Shaping a minibinder against a DNA-binding protein

The target is a DNA-binding protein, or possibly one domain of it: MAQSPTSKPKPKRDGEQTRRDETIASFKAHVNMSASQVEAWLKTKDSRSVGRRRSGEDEAVGHKSGRRIVEILRTRKAEYGDDDFAHMRKVVGYIKRHLKQRPSGDVADTRWRYSLMNWGHDPLKD

The starting design is a minibinder of 65 residues: QEEAENLTEEELAAREKRVSKLIRKFAERGDEEMYDEAMYLLAIMDELSTAEFNRQYAELEAAAQ

Structure prediction before any mutation:
Amino acid sequence: MAQSPTSKPKPKRDGEQTRRDETIASFKAHVNMSASQVEAWLKTKDSRSVGRRRSGEDEAVGHKSGRRIVEILRTRKAEYGDDDFAHMRKVVGYIKRHLKQRPSGDVADTRWRYSLMNWGHDPLKD
Amino acid sequence: QEEAENLTEEELAAREKRVSKLIRKFAERGDEEMYDEAMYLLAIMDELSTAEFNRQYAELEAAAQ
């Protein structure tokens, strides 16, 4: 029978595997858009209209993050590398911090919502 | 940077509170450019050394006056 809601690690797994499983679970809990939904969103003008670009760069940090999120969502769990886990932790941190910035009133067409969607979270789907 | 690796949850929470106040200020006055700048700092704050975070925060704080 199923022994855990996550993948079934072998007995005596070390703390590293537990941390990886927790990172994946938190990522899945916070990223509420599918790979296809994020990918389609990133092609829109609204997605590209928000966020700061560094001097000399043509793409905002959040837009780059969204592309990495699509890659992660399309990567099988067994194939996640260290860079994938690092980005998952960054995404969870971003979403948690930015959800607290919710403006008053209708949020459907706000810079707040658009920025969160670049990071894989649509607050209207909550 | 090695400084970013060693940030505690308390240090991150303190950074978040400081930047959040600026975000609210820029939102209240409709300053879309500075709002995006502050949102950017919130996005990357866990990767910055203390010195670099303080430098970027001070620039936003000055603009919020």

The site is a helical surface on which the target's Tyr94, His98 and Gln101 lie among the basic side chains of Lys90, Arg97, Lys100 and Arg111, with Val61 and a loop carrying Gly51 and Arg52 alongside. The binder meets it mostly through helix 2, from Glu32 to Glu47, while helix 1 contributes Glu16, Ser20 and Ile23. All structures and effects on binding here are computed, not measured, and reflect how a structure prediction model judges the interface.

The first step is E16L/L42D. In the starting binder, Glu16 forms a salt bridge with the target's Lys100, and Leu42 lies against its Arg97, His98 and Gln101. The variant is predicted to bind far more weakly, so the starting design stays. No reliable placement emerges. Losing a charge pair and a nonpolar contact together may be too costly, but this step cannot separate the two.

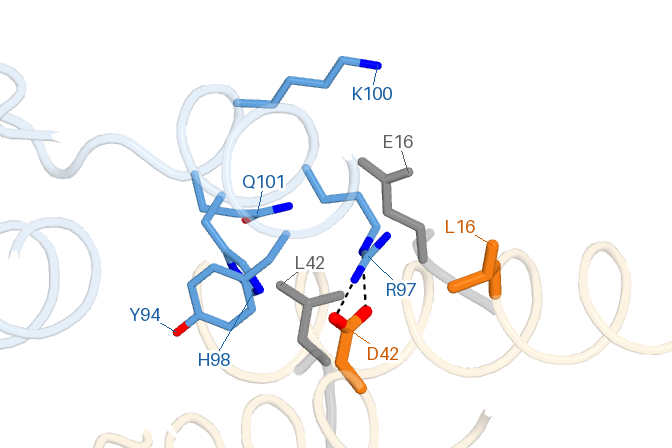
E16L/L42D near target Arg97, His98, Lys100 and Gln101, with old side chains in gray, new ones in orange and target residues in blue. Each close-up shows one of several predicted models, with close polar atoms joined by dashes; the text goes by what most predictions agree on, which may be fewer bonds.

Next, M39F changes a methionine in the middle of helix 2 that rests on the target's His98. The edit is predicted to be neutral and is not kept. Phe39 reaches target Tyr94, Gln101 and Trp112 as well as His98, but binder Leu42 loses touch with His98 and Gln101, so the gains and losses may cancel.

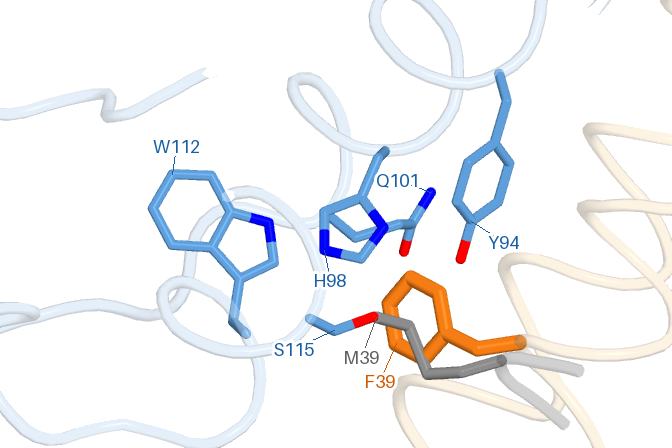
M39F among target Tyr94, His98, Gln101 and Trp112.

I44F alters a helix 2 isoleucine that has no consistent contact with the target. This variant is predicted to bind more tightly and becomes the best design so far. Phe44 lies against target Val61 and Lys90, and that lysine also gains a backbone hydrogen bond with binder Ala43 and a salt bridge with binder Asp46. The larger side chain probably spans a gap that isoleucine leaves open.

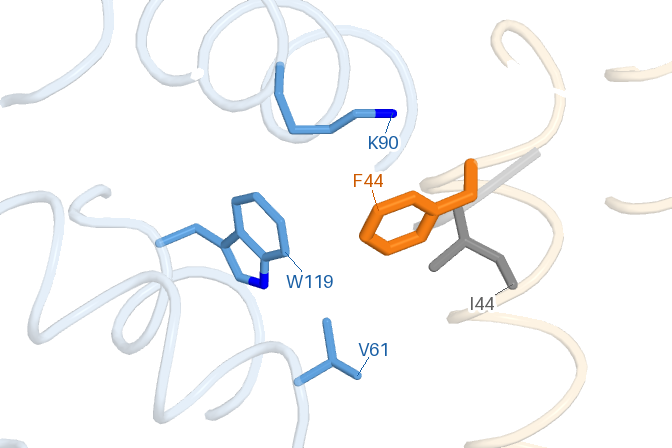
I44F beside target Val61, Lys90 and Trp119.

On that background comes Y40H/A43M/F44V. Binder Tyr40 touches target Arg52 and Val61 and hydrogen bonds to Arg54, Ala43 sits against target Tyr94, and Phe44 holds the contacts just described. The combination is predicted to be beneficial, and all three edits are carried forward. His40 keeps only Arg52 and Val44 has no steady partner, but Met43 now reaches target Val61, Lys90, Tyr94 and Trp119. Filling this largely nonpolar patch plausibly outweighs the losses, though no edit is tested alone.

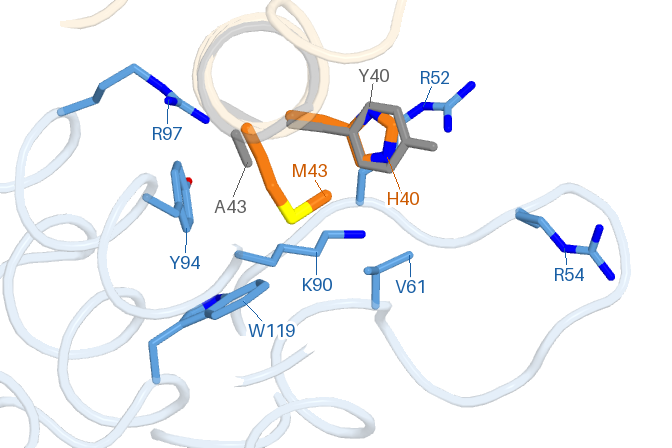
A43M and Y40H with target Arg52, Val61, Lys90, Tyr94 and Trp119.

M45Q/D46Y changes two binder residues that share the target's Arg97, Met45 by packing and Asp46 through a salt bridge. Predicted binding is far weaker, and the pair is dropped. The complex is too uncertain to yield new contacts, but Arg97 has presumably lost both nonpolar cover and a countercharge.

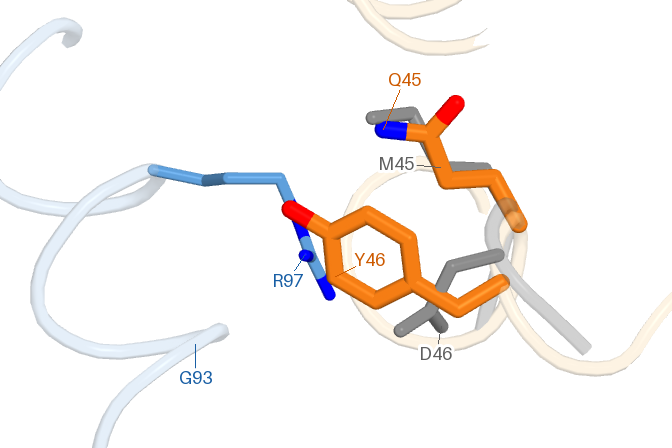
M45Q/D46Y overlaid on the earlier pose, near target Gly93 and Arg97.

The next step is D36V/M39K/M45A. Binder Asp36 hydrogen bonds to the backbone of target Gly51 and pairs with Arg111, while Met39 rests on target His98 and Gln101, and Met45 on Arg97. The set is predicted to be strongly deleterious, with no dependable binding mode. Removing an acid and adding a lysine probably suits this basic surface poorly.

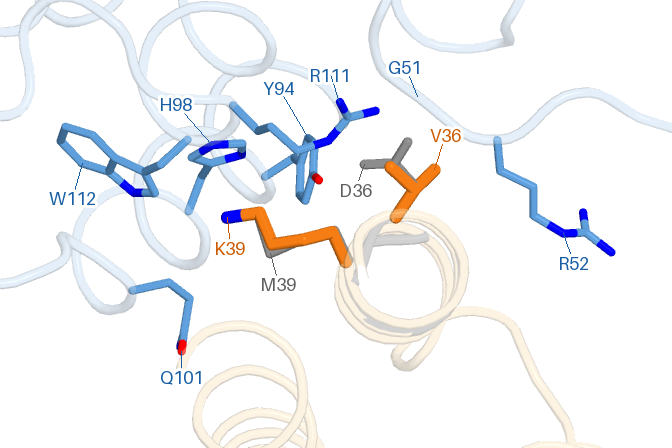
D36V and M39K overlaid on the earlier pose, with target Gly51, His98, Gln101 and Arg111.

I23S/L42Y/M45E spans both helices. The binder's Ile23 touches target Gln101, its Leu42 touches Tyr94, Arg97 and Gln101, and its Met45 touches Arg97. This variant is predicted to bind much more weakly and cannot be placed with confidence. Exchanging three nonpolar side chains for ones of different size and polarity may disrupt the packing along this target helix.

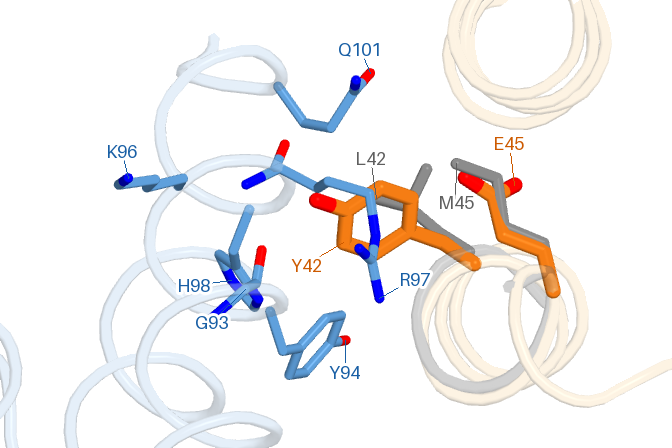
L42Y and M45E overlaid on the earlier pose, beside target Tyr94, Arg97 and Gln101.

M43W puts an indole where the binder's methionine meets target Val61, Lys90, Tyr94 and Trp119. The edit is predicted to be deleterious, so methionine stays. Trp43 keeps those partners and even adds a hydrogen bond to the Lys90 backbone, so its own contacts do not explain the result. Binder Met39 changes partners and Glu16 loses its packing against target Arg97, which suggests that the rigid ring disturbs the fit elsewhere.

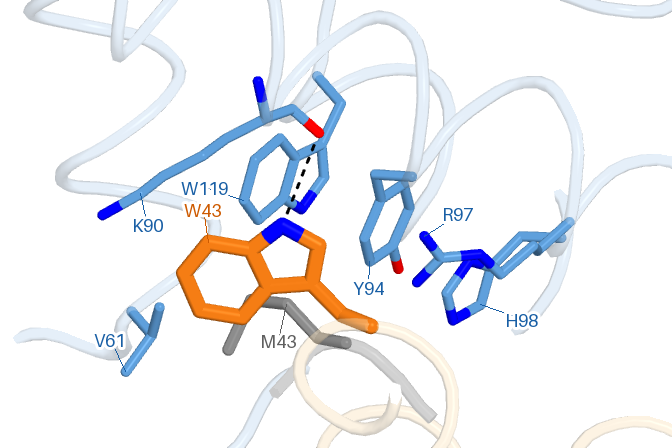
M43W among target Val61, Lys90, Tyr94 and Trp119.

M39W/M43W repeats that substitution and also replaces binder Met39, the neighbour of target His98 and Gln101. Here the prediction is far weaker binding than the best design so far, with no trustworthy pose. Since M43W alone costs less, Trp39 appears to add to the damage in this background, perhaps by crowding the centre of the interface.

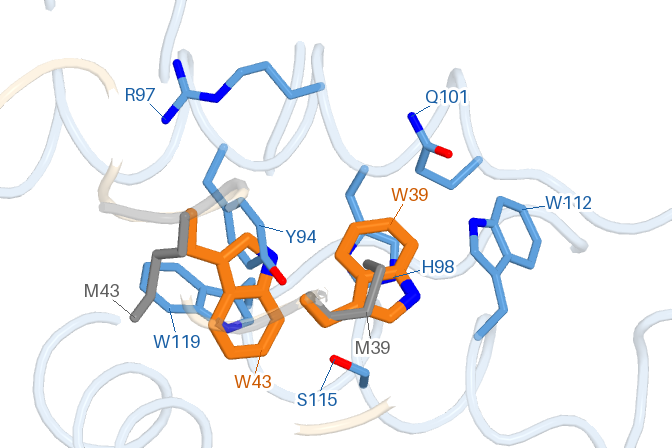
M39W/M43W overlaid on the earlier pose, with target Tyr94, His98, Trp112 and Trp119.

In H40L/M43V/V44I, binder His40 starts against target Arg52, Met43 in the patch around target Tyr94 and Trp119, and Val44 without a regular contact. Together the edits are predicted to be strongly deleterious, leaving the binder's position unresolved. A short, branched valine probably cannot reach as far as methionine, although losing the histidine could also matter.

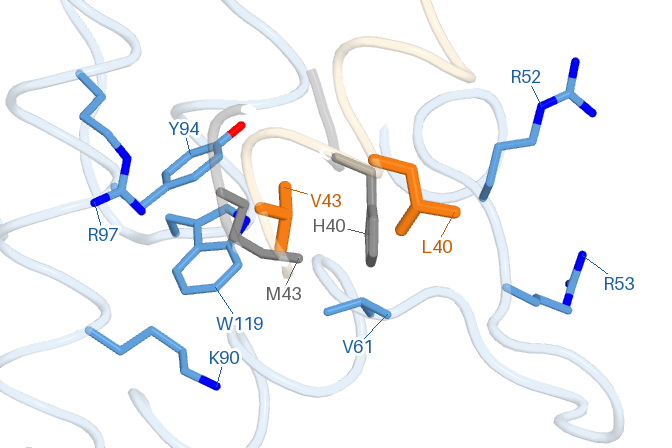
H40L and M43V near target Arg52, Val61, Tyr94 and Trp119.

D36A/D46L replaces two acids on helix 2, Asp36 facing target Gly51 and Arg111, and Asp46 paired with target Arg97. The variant is predicted to bind far more weakly, and no convincing complex forms in the model. Neither new side chain can make a salt bridge, which suggests that at least one of these charge pairs is important.

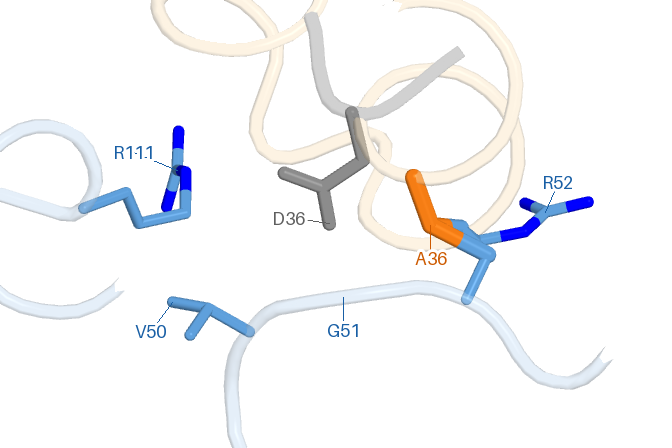
D36A beside target Gly51, Arg52 and Arg111.

Y35W/D36Q changes adjacent binder residues that both contact target Arg111, with Asp36 also holding the Gly51 backbone. Much weaker binding is predicted. The binder shifts: Trp35 moves to target Trp112, Gln36 touches Arg111 without a salt bridge and lets go of Gly51, and binder Glu37 loses target Arg52. A neutral amide may be a poor substitute for the carboxylate, though the larger ring could also drive the shift.

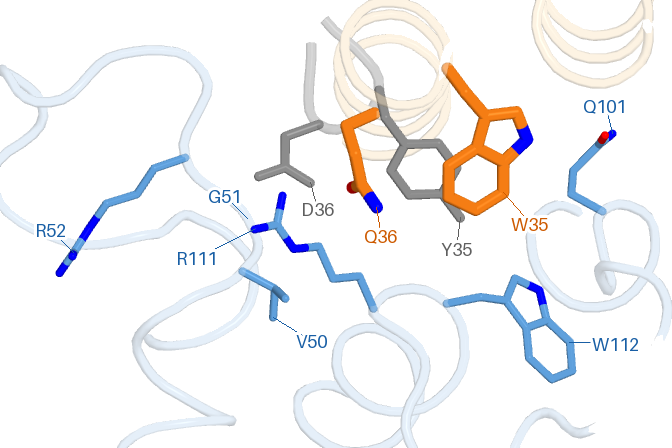
Y35W/D36Q with target Gly51, Arg52, Arg111 and Trp112.

I23V/Y35R/D46S edits binder residues that contact the target's Gln101, Arg111 and Arg97, respectively. The step is predicted to be highly deleterious and gives no pose worth interpreting. An arginine beside Arg111 and the loss of an acid near Arg97 would both be expected to worsen the charge match.

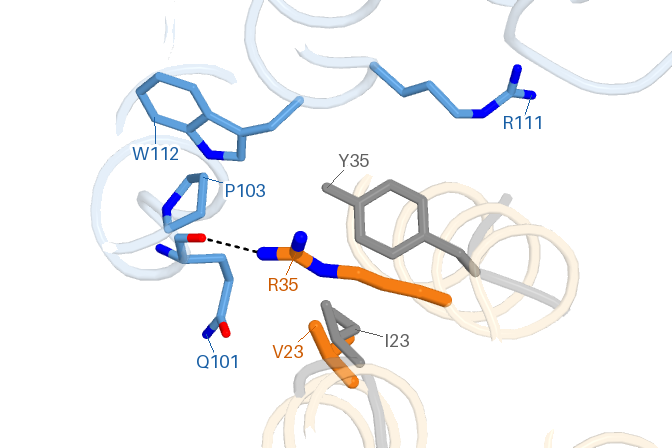
I23V and Y35R near target Gln101, Pro103, Arg111 and Trp112.

E32D shortens a helix 2 glutamate that lies against target Arg111 and forms a salt bridge with it. Predicted binding is essentially unchanged, and Glu32 is retained. Aspartate makes the same interactions, so the length of the acid seems to matter little here.

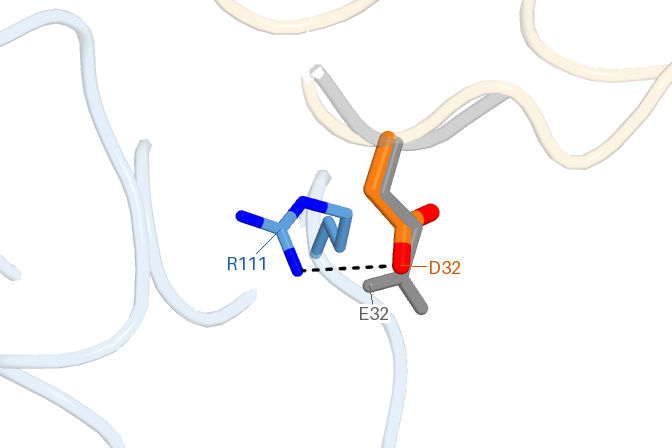
E32D beside target Arg111.

E16R/D36L/E37Q changes three binder acids: Glu16 by target Arg97 and Lys100, Asp36 by Gly51 and Arg111, and Glu37, which pairs with Arg52. This design is predicted to bind far more weakly, and its placement is uncertain. Three negative charges disappear and a positive one arrives, which likely erodes the attraction to the basic site.

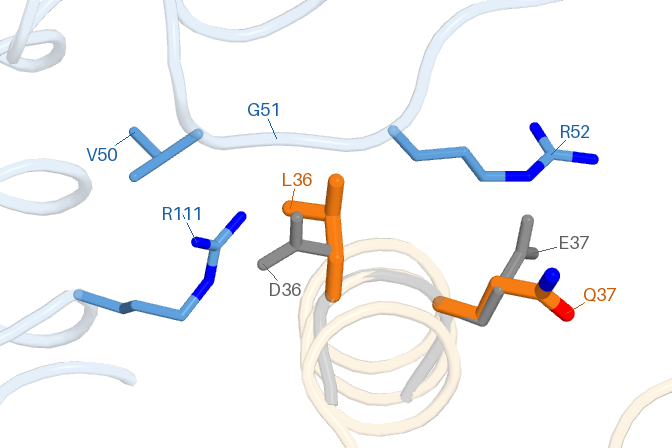
D36L and E37Q overlaid on the earlier pose, with target Gly51, Arg52 and Arg111.

Y35L/M39I/L42F reshapes the face of helix 2, where Tyr35 meets target Arg111, and Met39 and Leu42 lie along the target helix from Tyr94 to Gln101. The edits are predicted to be strongly deleterious, and the model settles on no clear arrangement. All the replacements are hydrophobic, so shape probably matters here beyond nonpolar character alone.

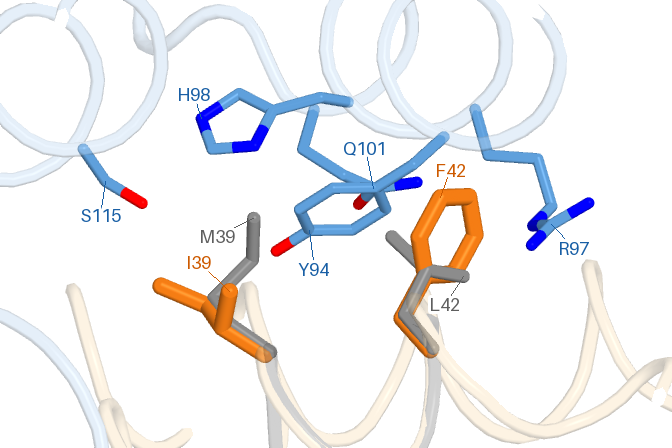
M39I and L42F overlaid on the earlier pose, near target Tyr94, Arg97, His98 and Gln101.

E37A/L42D changes binder Glu37, which pairs with target Arg52, and Leu42, which rests on target Tyr94, Arg97 and Gln101. The variant is predicted to bind more tightly, and both edits join the best design so far. Ala37 only grazes Arg52, but Asp42 forms a salt bridge with Arg97 and a hydrogen bond to target His98, while binder Glu16 switches its salt bridge from Lys100 to Arg97. These polar contacts plausibly more than repay the lost pair, although neither edit is isolated. The earlier result with E16L/L42D may therefore reflect the loss of Glu16 or the different background.

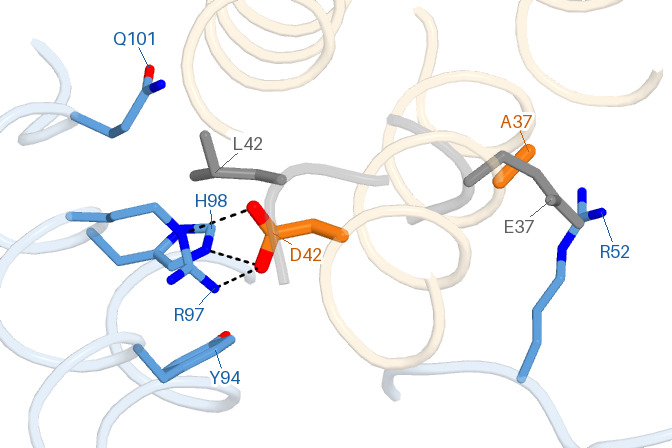
E37A/L42D with target Arg52, Tyr94, Arg97 and His98.

E33Y replaces a helix 2 glutamate whose backbone hydrogen bonds to target Arg52. It is predicted to be neutral and is not adopted. Tyr33 keeps that bond, which needs no particular side chain, and both it and binder Asp36 now lean on Arg52. Extra contact with this loop apparently adds little.

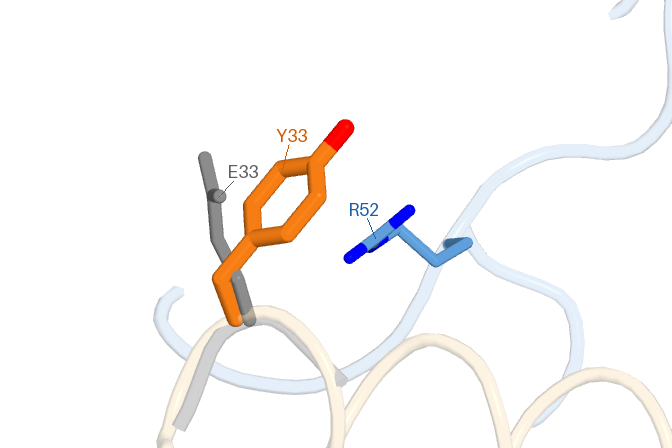
E33Y beside target Arg52.

The best design overall carries E37A/Y40H/L42D/A43M/I44V relative to the start, has a confidently modelled interface, and is predicted to bind far more tightly than the starting design: QEEAENLTEEELAAREKRVSKLIRKFAERGDEEMYDAAMHLDMVMDELSTAEFNRQYAELEAAAQ

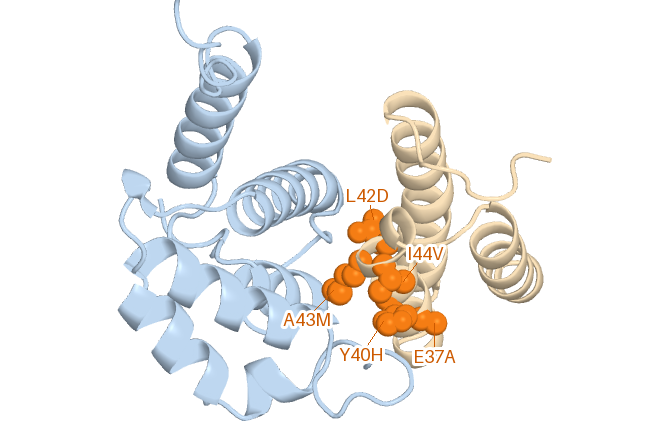
The whole final complex, with the target in pale blue, the binder in pale orange and side chains that differ from the start as orange spheres.

For this target, the predictions favor a helix with a fitted nonpolar centre and acids placed against the surrounding basic residues. In the centre, binder Met43 reaches target Val61, Tyr94 and Trp119, and binder Met39 covers Tyr94 and His98, where phenylalanine also serves in the starting background. The binder's His40 and Val44 end up against the target loop at Arg54, its Tyr35 against Arg111 and its Ile23 against Gln101. Among the binder's acids, Asp36 pairs with target Arg111, Glu16 and Asp42 with Arg97, and Asp46 and Glu47 with Lys90. There is more freedom at binder positions 32 and 33, and the acid at 37 can be spared, at least alongside Asp42.

The predictions disfavor tryptophan at binder position 43, especially with another at 39. They also disfavor every combination tried that removes the binder's Glu16, Asp36 or Asp46, adds a lysine or arginine, shortens Met43, or replaces Ile23, Tyr35 or Met45, though these cautions rest on grouped edits and cannot be pinned on single residues.